Designing a minibinder against a bacterial CHAT domain-containing protein

Target sequence: MFFNGHGSPEVINGHNNEPLISMDKDEYLLKSKIVYSRTCESARALGVKCVERGTKTFIGYINPFVFFYSKTCVLHPLSDDICKQFLQPTNFIPIKLLKGHTSKEACDYSKFIMRKNFFSMLSSASTVGERAVASFLLGNIMNQVLIGDEKSKF

Starting binder: EDLYELYLKFEDDGDDDDEEEEEAKLIRSPEDLDNLVEIYEGFKKQRPNSDFTSEIHRTEDGLHIKAIVKNPGDTTRIEFNAKKIEN

Predicted starting complex, target first:
Amino acid sequence: MFFNGHGSPEVINGHNNEPLISMDKDEYLLKSKIVYSRTCESARALGVKCVERGTKTFIGYINPFVFFYSKTCVLHPLSDDICKQFLQPTNFIPIKLLKGHTSKEACDYSKFIMRKNFFSMLSSASTVGERAVASFLLGNIMNQVLIGDEKSKF
Amino acid sequence: EDLYELYLKFEDDGDDDDEEEEEAKLIRSPEDLDNLVEIYEGFKKQRPNSDFTSEIHRTEDGLHIKAIVKNPGDTTRIEFNAKKIEN
Repeated sequence: MFFNGHGSPEVINGHNNEPLISMDKDEYLLKSKIVYSRTCESARALGVKCVERGTKTFIGYINPFVFFYSKTCVLHPLSDDICKQFLQPTNFIPIKLLKGHTSKEACDYSKFIMRKNFFSMLSSASTVGERAVASFLLGNIMNQVLIGDEKSKF
Repeated sequence: EDLYELYLKFEDDGDDDDEEEEEAKLIRSPEDLDNLVEIYEGFKKQRPNSDFTSEIHRTEDGLHIKAIVKNPGDTTRIEFNAKKIEN
């Protein structure tokens, strides 16, 4: 399962901040599932409880997940080089899982691409805009965790 | 013109596998080392509720940042090491 939106340590939210998965209420819905949650903080508490209650694997972020886009590309975020550097690594998690890789392989590859993008932001060839946001990408790298079975696959 | 070789190192206490991949990156200016310190301080500022223990050593020979970052249920060690390349 793939969740994308807002969250907190205890909740995965959908559109308009409507709760989709709440701690101590909805964990049973994720039993035996491989879950990736691209939401703020939901791995910190909800993800742990999900795995305790039978979720096979919960991949998510223990602190805020952050991304940026340029003002000129606000309508087309995938064409934004900075936005792409933040979001493209996260897309590899479901892609690698769909291709038969383990959950750990998917996470490791996503982190590898995030580290590669972070290094490019530190080089002398990087733009002022890239250097201004590099610290947030470092944050996303540090906050991505895998809870549960590392060898799980689709 | 001084050149510096940068590598990053991440260590998690919660992982079974402690293998680290180190990549070298060329830094062409002392100003870019100062930018790296600023990037680290910005990262630290973004997490006012996390416990940070860090050492920052900026010398003529380069830059070394070592940090221990405590998150809920996890401790990570970060190391930035940029050393001058001899011509």

All structures and binding effects here are computed, not measured.

The first mutant changes the binder from F to D at position 10, K to L at 25, I to L at 39 and Q to P at 46. On the target, F10 touches L138 and M142, K25 touches F119, I39 meets F118, A134 and S135, and Q46 hydrogen-bonds to S135. Predicted affinity is lower, and no reliable binding mode emerges. A charge facing greasy residues and a proline in a helix are both plausible causes. The starting binder remains the template, the best design so far and the base for new swaps.

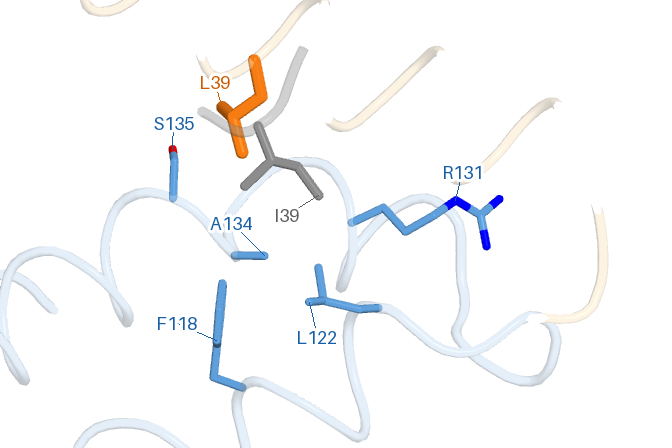
I to L at binder position 39, overlaid on the earlier pose near target F118, A134 and S135, with the old side chain gray, the new one orange and target residues blue. Throughout, dashed lines are the polar contacts of just the one model drawn; the discussion ignores those that don't recur across predictions.

Next come Y to H at position 7, R to E at 28, L to E at 36 and I to L at 39. Y7 has no stable contact, while R28 touches target S124 and L36 touches target L122. The calculation disfavors this mutant and cannot place it reliably. Glutamate is probably a poor partner for L122, though the swap at 39 may also contribute.

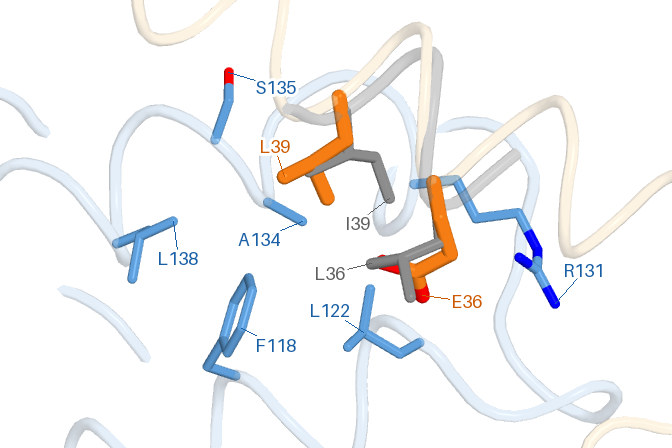
I to L at 39 and L to E at 36, with target F118, L122, A134 and S135.

Now take K to Y at position 25, I to Y at 39 and P to K at 72. K25 and I39 flank target F118 and F119, and P72 makes no lasting contact. This mutant is predicted to bind more weakly, with an uncertain pose. Tyrosine may be too bulky where the binder's helix approaches target A134 and S135.

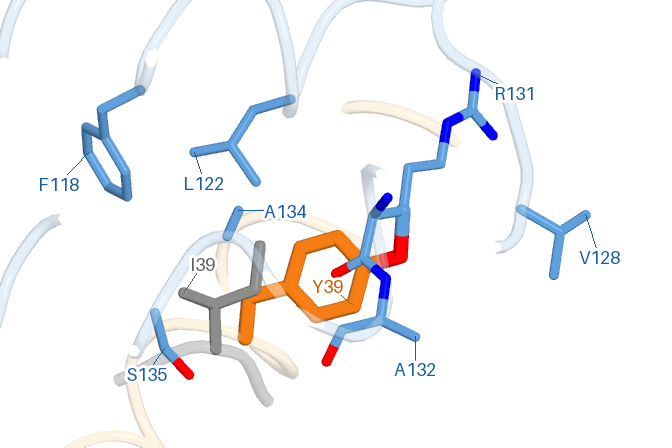
I to Y at 39, with target F118, A134 and S135 among its neighbors.

Another mutant has K to L at position 25, D to S at 32 and Q to T at 46. K25 rests on target F119, D32 grazes S124, and Q46 contacts S135 and F136. Predicted affinity is about unchanged, so the template stays. The binder sits differently, with L25 brushing target L122 and neither S32 nor T46 engaged, which suggests the old contacts are dispensable in this pose.

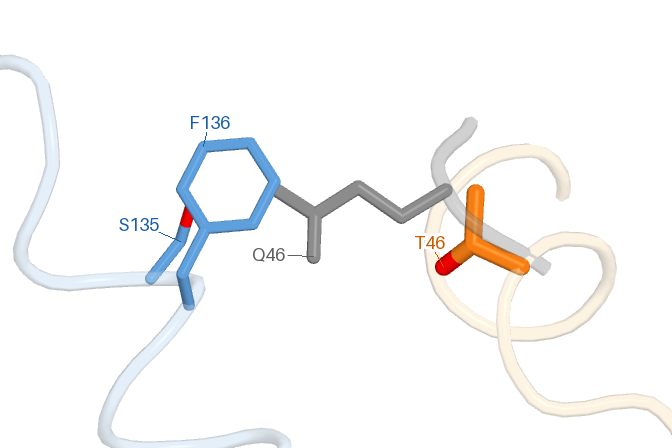
Q to T at 46, beside target S135 and F136.

Consider L to A at position 6, L to F at 8, F to V at 10 and L to E at 36. Between them, the old residues cover target F118, F119, L122, L138 and M142. The predicted effect is negative, and the docking is unreliable. Reshaping so much of a hydrophobic face while adding a charge likely spoils the fit.

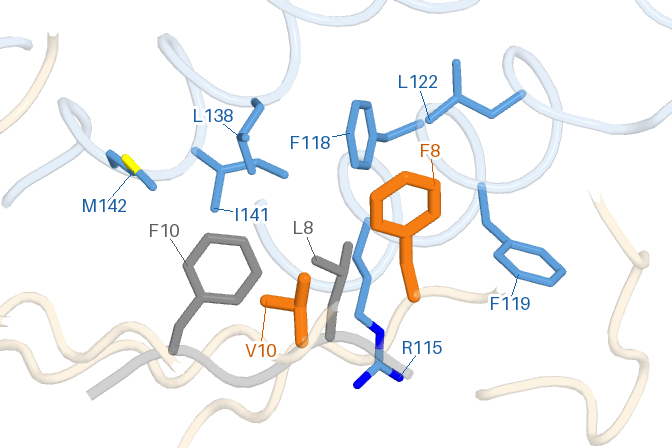
L to F at 8 and F to V at 10, facing target F118, F119, L138 and M142.

The next swaps are A to S at position 24, I to L at 27 and N to H at 35. Of these, only N35 has a steady partner, target R131. Predicted affinity is much higher, and this becomes the template. L27 now lies against target S123, while S24 grazes F119 and H35 grazes R131. Elsewhere, the backbone of binder L26 hydrogen-bonds to target S124, and binder D12 forms a salt bridge with target R115. The binder's second strand seems to seat better, but no single swap can be credited.

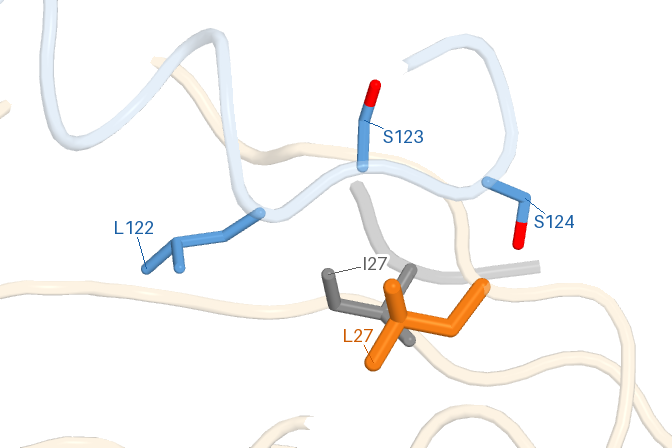
I to L at 27, next to target L122, S123 and S124.

Onto that go F to E at position 10, E to Y at 23, F to N at 43 and I to M at 78. F10 and F43 share target L138 and M142, I78 also touches M142, and E23 skims F119. The calculation strongly disfavors the mutant and finds no trustworthy pose. Making both phenylalanines polar probably strips the cover from this hydrophobic patch.

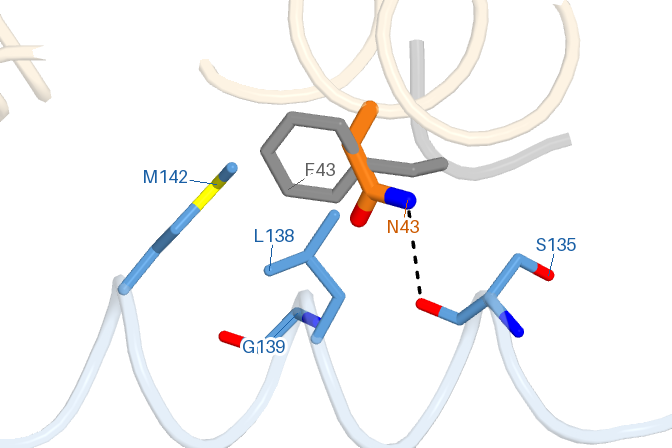
F to N at 43, opposite target S135, L138, G139 and M142.

Then come E to H at position 1, E to F at 21, A to I at 67 and N to K at 71. Only N71 is engaged, touching target I62 and hydrogen-bonding to the M142 backbone. This mutant is predicted to bind more tightly and becomes the template. F21 lies against target F112, R115 and K116, and K71 adds target V145 and a bond to the Q144 backbone. I67 lightly touches target L138 and M142, and H1 stays free. Binder D12 and E23 gain salt bridges to target K111 and K116 respectively, although the L26 hydrogen bonds disappear. The broader interface likely explains the gain, with F21 and K71 the leading candidates.

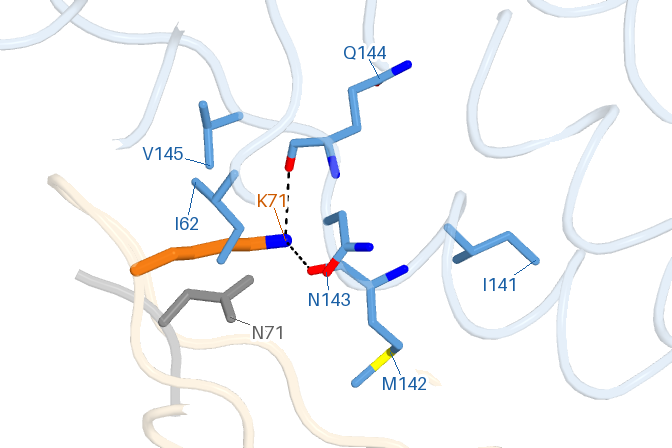
N to K at 71, with target I62, M142, Q144 and V145.

Try K to T at position 25, T to E at 76 and I to L at 78. K25 touches target F119 and bonds to its backbone, while T76 and I78 both touch target M142. The predicted effect is neutral, and the swaps are not kept. E76 gains salt bridges to target K111 and R115, but T25 loses the backbone bond and L78 loses M142, so gains and losses may cancel.

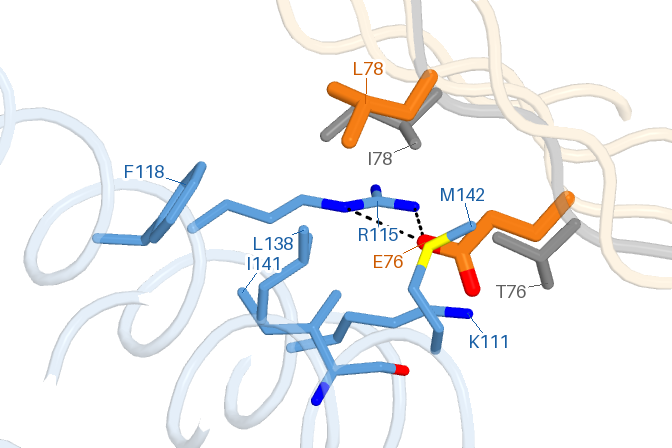
T to E at 76 and I to L at 78, near target K111, R115, L138 and M142.

A further mutant carries F to D at position 10, R to S at 28 and I to W at 39. F10 now reaches target R115, F118, L138, I141 and M142, R28 is free, and I39 still meets F118, A134 and S135. Predicted affinity is far lower, with no dependable pose. Aspartate presumably cannot replace the ring's nonpolar surface, and tryptophan may crowd the helix.

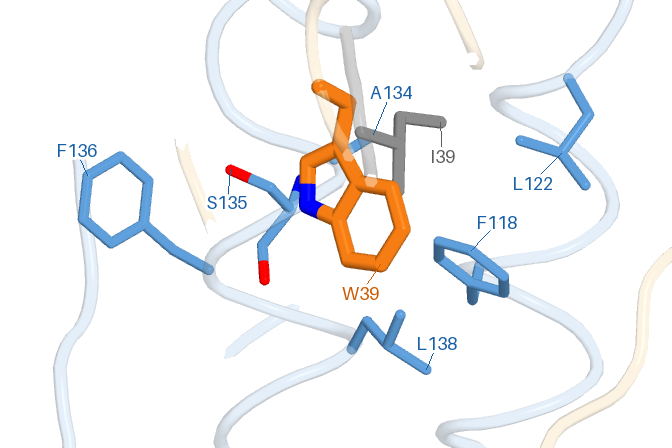
I to W at 39, overlaid on the earlier pose by target F118, A134 and S135.

Next are E to V at position 31, Q to H at 46 and K to M at 71. E31 grazes target R131, Q46 bonds to S135, and K71 bonds to the M142 and Q144 backbone. The predicted effect is strongly negative. V31 is free, H46 keeps only target F136, and M71 keeps only I62. Binder P72 also loses its hold on target V48 and I147. Methionine has no amine to donate hydrogen bonds, which likely loosens this end of the interface.

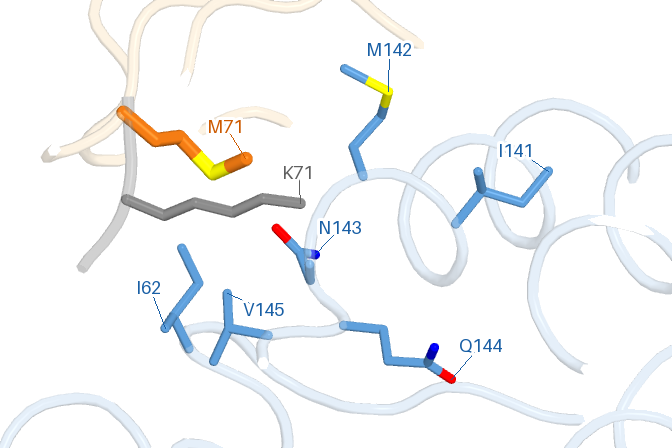
K to M at 71, with target I62, M142, Q144 and V145.

Now take D to S at position 12, D to A at 15, V to I at 69 and K to R at 71. D12 pairs with target K111 and R115, D15 sits near the like-charged E150, V69 touches M142, and K71 grips the segment from M142 to V145. The calculation disfavors this mutant. A15 removes the repulsion and I69 keeps its contact, but S12 loses the salt bridges, R71 loses target Q144 and V145, and binder P72 disengages again. Arginine may fit less well than lysine, although the lost salt bridges could matter as much.

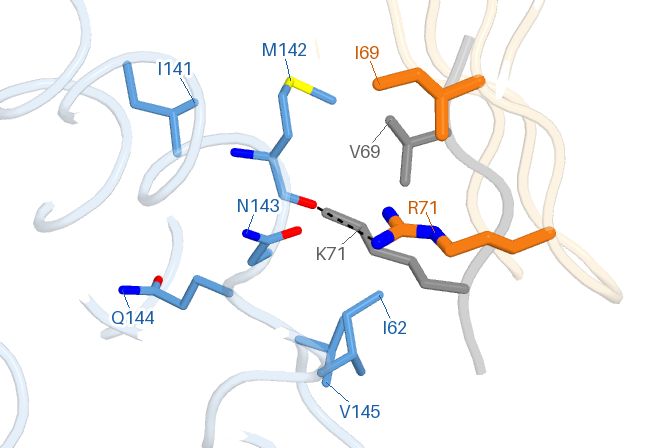
K to R at 71 and V to I at 69, near target I62, M142, Q144 and V145.

Another set is F to E at position 21, D to Y at 32, I to L at 67 and I to V at 78. F21 covers target F112, R115 and K116, D32 pairs with R131, and the isoleucines border L138 and M142. The mutant is predicted to bind much more weakly, and its placement is uncertain. Losing the ring at 21 and the salt bridge at 32 seems likelier to matter than the conservative swaps.

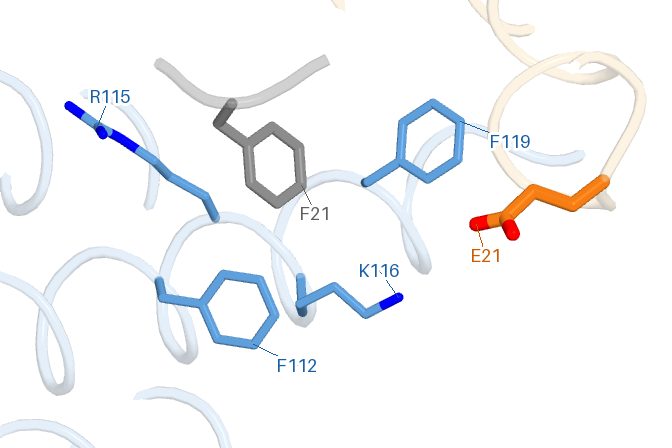
F to E at 21, overlaid on the earlier pose by target F112, R115, K116 and F119.

Consider K to W at position 25, Q to V at 46, R to L at 47 and F to L at 80. The old residues hydrogen-bond to target F119, S135 and N143 respectively, and F80 touches F118. Predicted affinity drops sharply. W25 touches target F119 and S123, V46 touches F136 and L47 touches N63, all without hydrogen bonds, while L80 only grazes L122. Earlier mutants tolerate losing the bond at 25 or 46, so suspicion falls on positions 47 and 80, or on tryptophan's bulk.

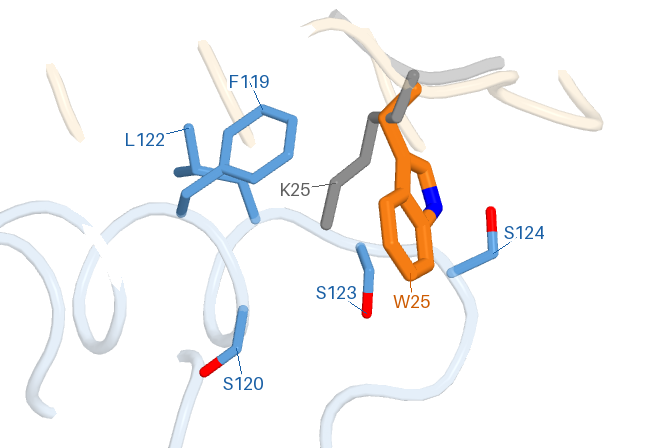
K to W at 25, beside target F119, L122 and S123.

Then come E to D at position 19, K to E at 45, Q to N at 46 and I to V at 78. E19 pairs with target K104 near the like-charged D108, K45 is free, Q46 bonds to S135, and I78 touches L138 and M142. Predicted affinity barely moves, so the template stays. D19 switches to target R115, E45 remains free, N46 keeps only F136, and V78 retains its partners. These positions appear forgiving of such swaps.

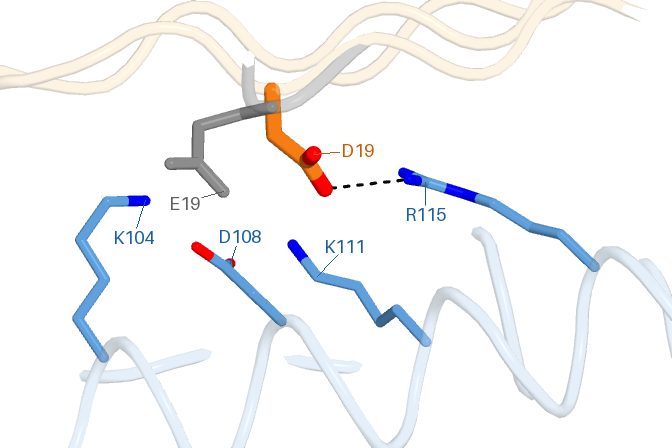
E to D at 19, among target K104, D108, K111 and R115.

The next mutant has F to L at position 10, R to L at 28 and F to D at 43. R28 is free, while both phenylalanines press on target L138 and M142. It is heavily disfavored by the calculation, with no credible pose. A smaller side chain at 10 and a charge at 43 probably undermine the same hydrophobic patch.

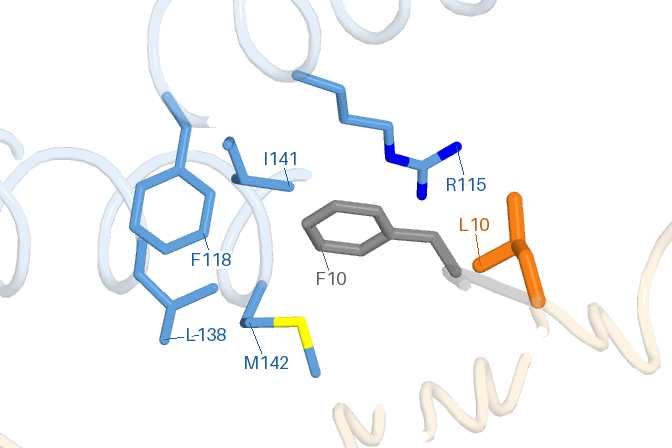
F to L at 10, overlaid on the earlier pose by target R115, F118, L138, I141 and M142.

The best design is therefore the current template, carrying H1, F21, S24, L27, H35, I67 and K71. It has a confidently modelled interface and is predicted to bind much more tightly than the starting binder.

Final binder: HDLYELYLKFEDDGDDDDEEFEESKLLRSPEDLDHLVEIYEGFKKQRPNSDFTSEIHRTEDGLHIKIIVKKPGDTTRIEFNAKKIEN

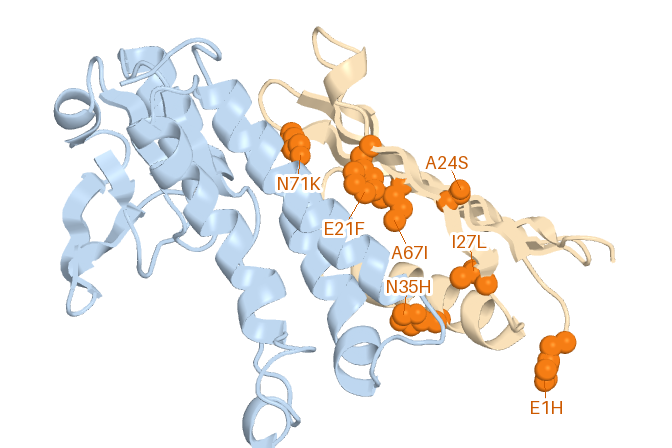
The final complex, with the target pale blue, the binder pale orange and side chains that differ from the start as orange spheres.

For this target, the predictions favor a hydrophobic binder face over target F118, F119, L122, L138 and M142. That means phenylalanine at binder positions 10 and 43, leucine at 8 and 36, and isoleucine at 39, supported by F80 and an aliphatic residue at 78. Around that face, they favor an aromatic at 21 against target F112, lysine at 71 for the M142 and Q144 backbone, and acidic residues at 12, 23 and 32 facing target lysines and arginines. Binder R47 is also worth keeping for its bond to target N143.

The swaps come in groups, so these assignments are inferences. The predictions argue against polar or charged residues at binder positions 10, 36 and 43, large rings at 39, and replacing K71, while leaving some freedom at 19, 46 and 76.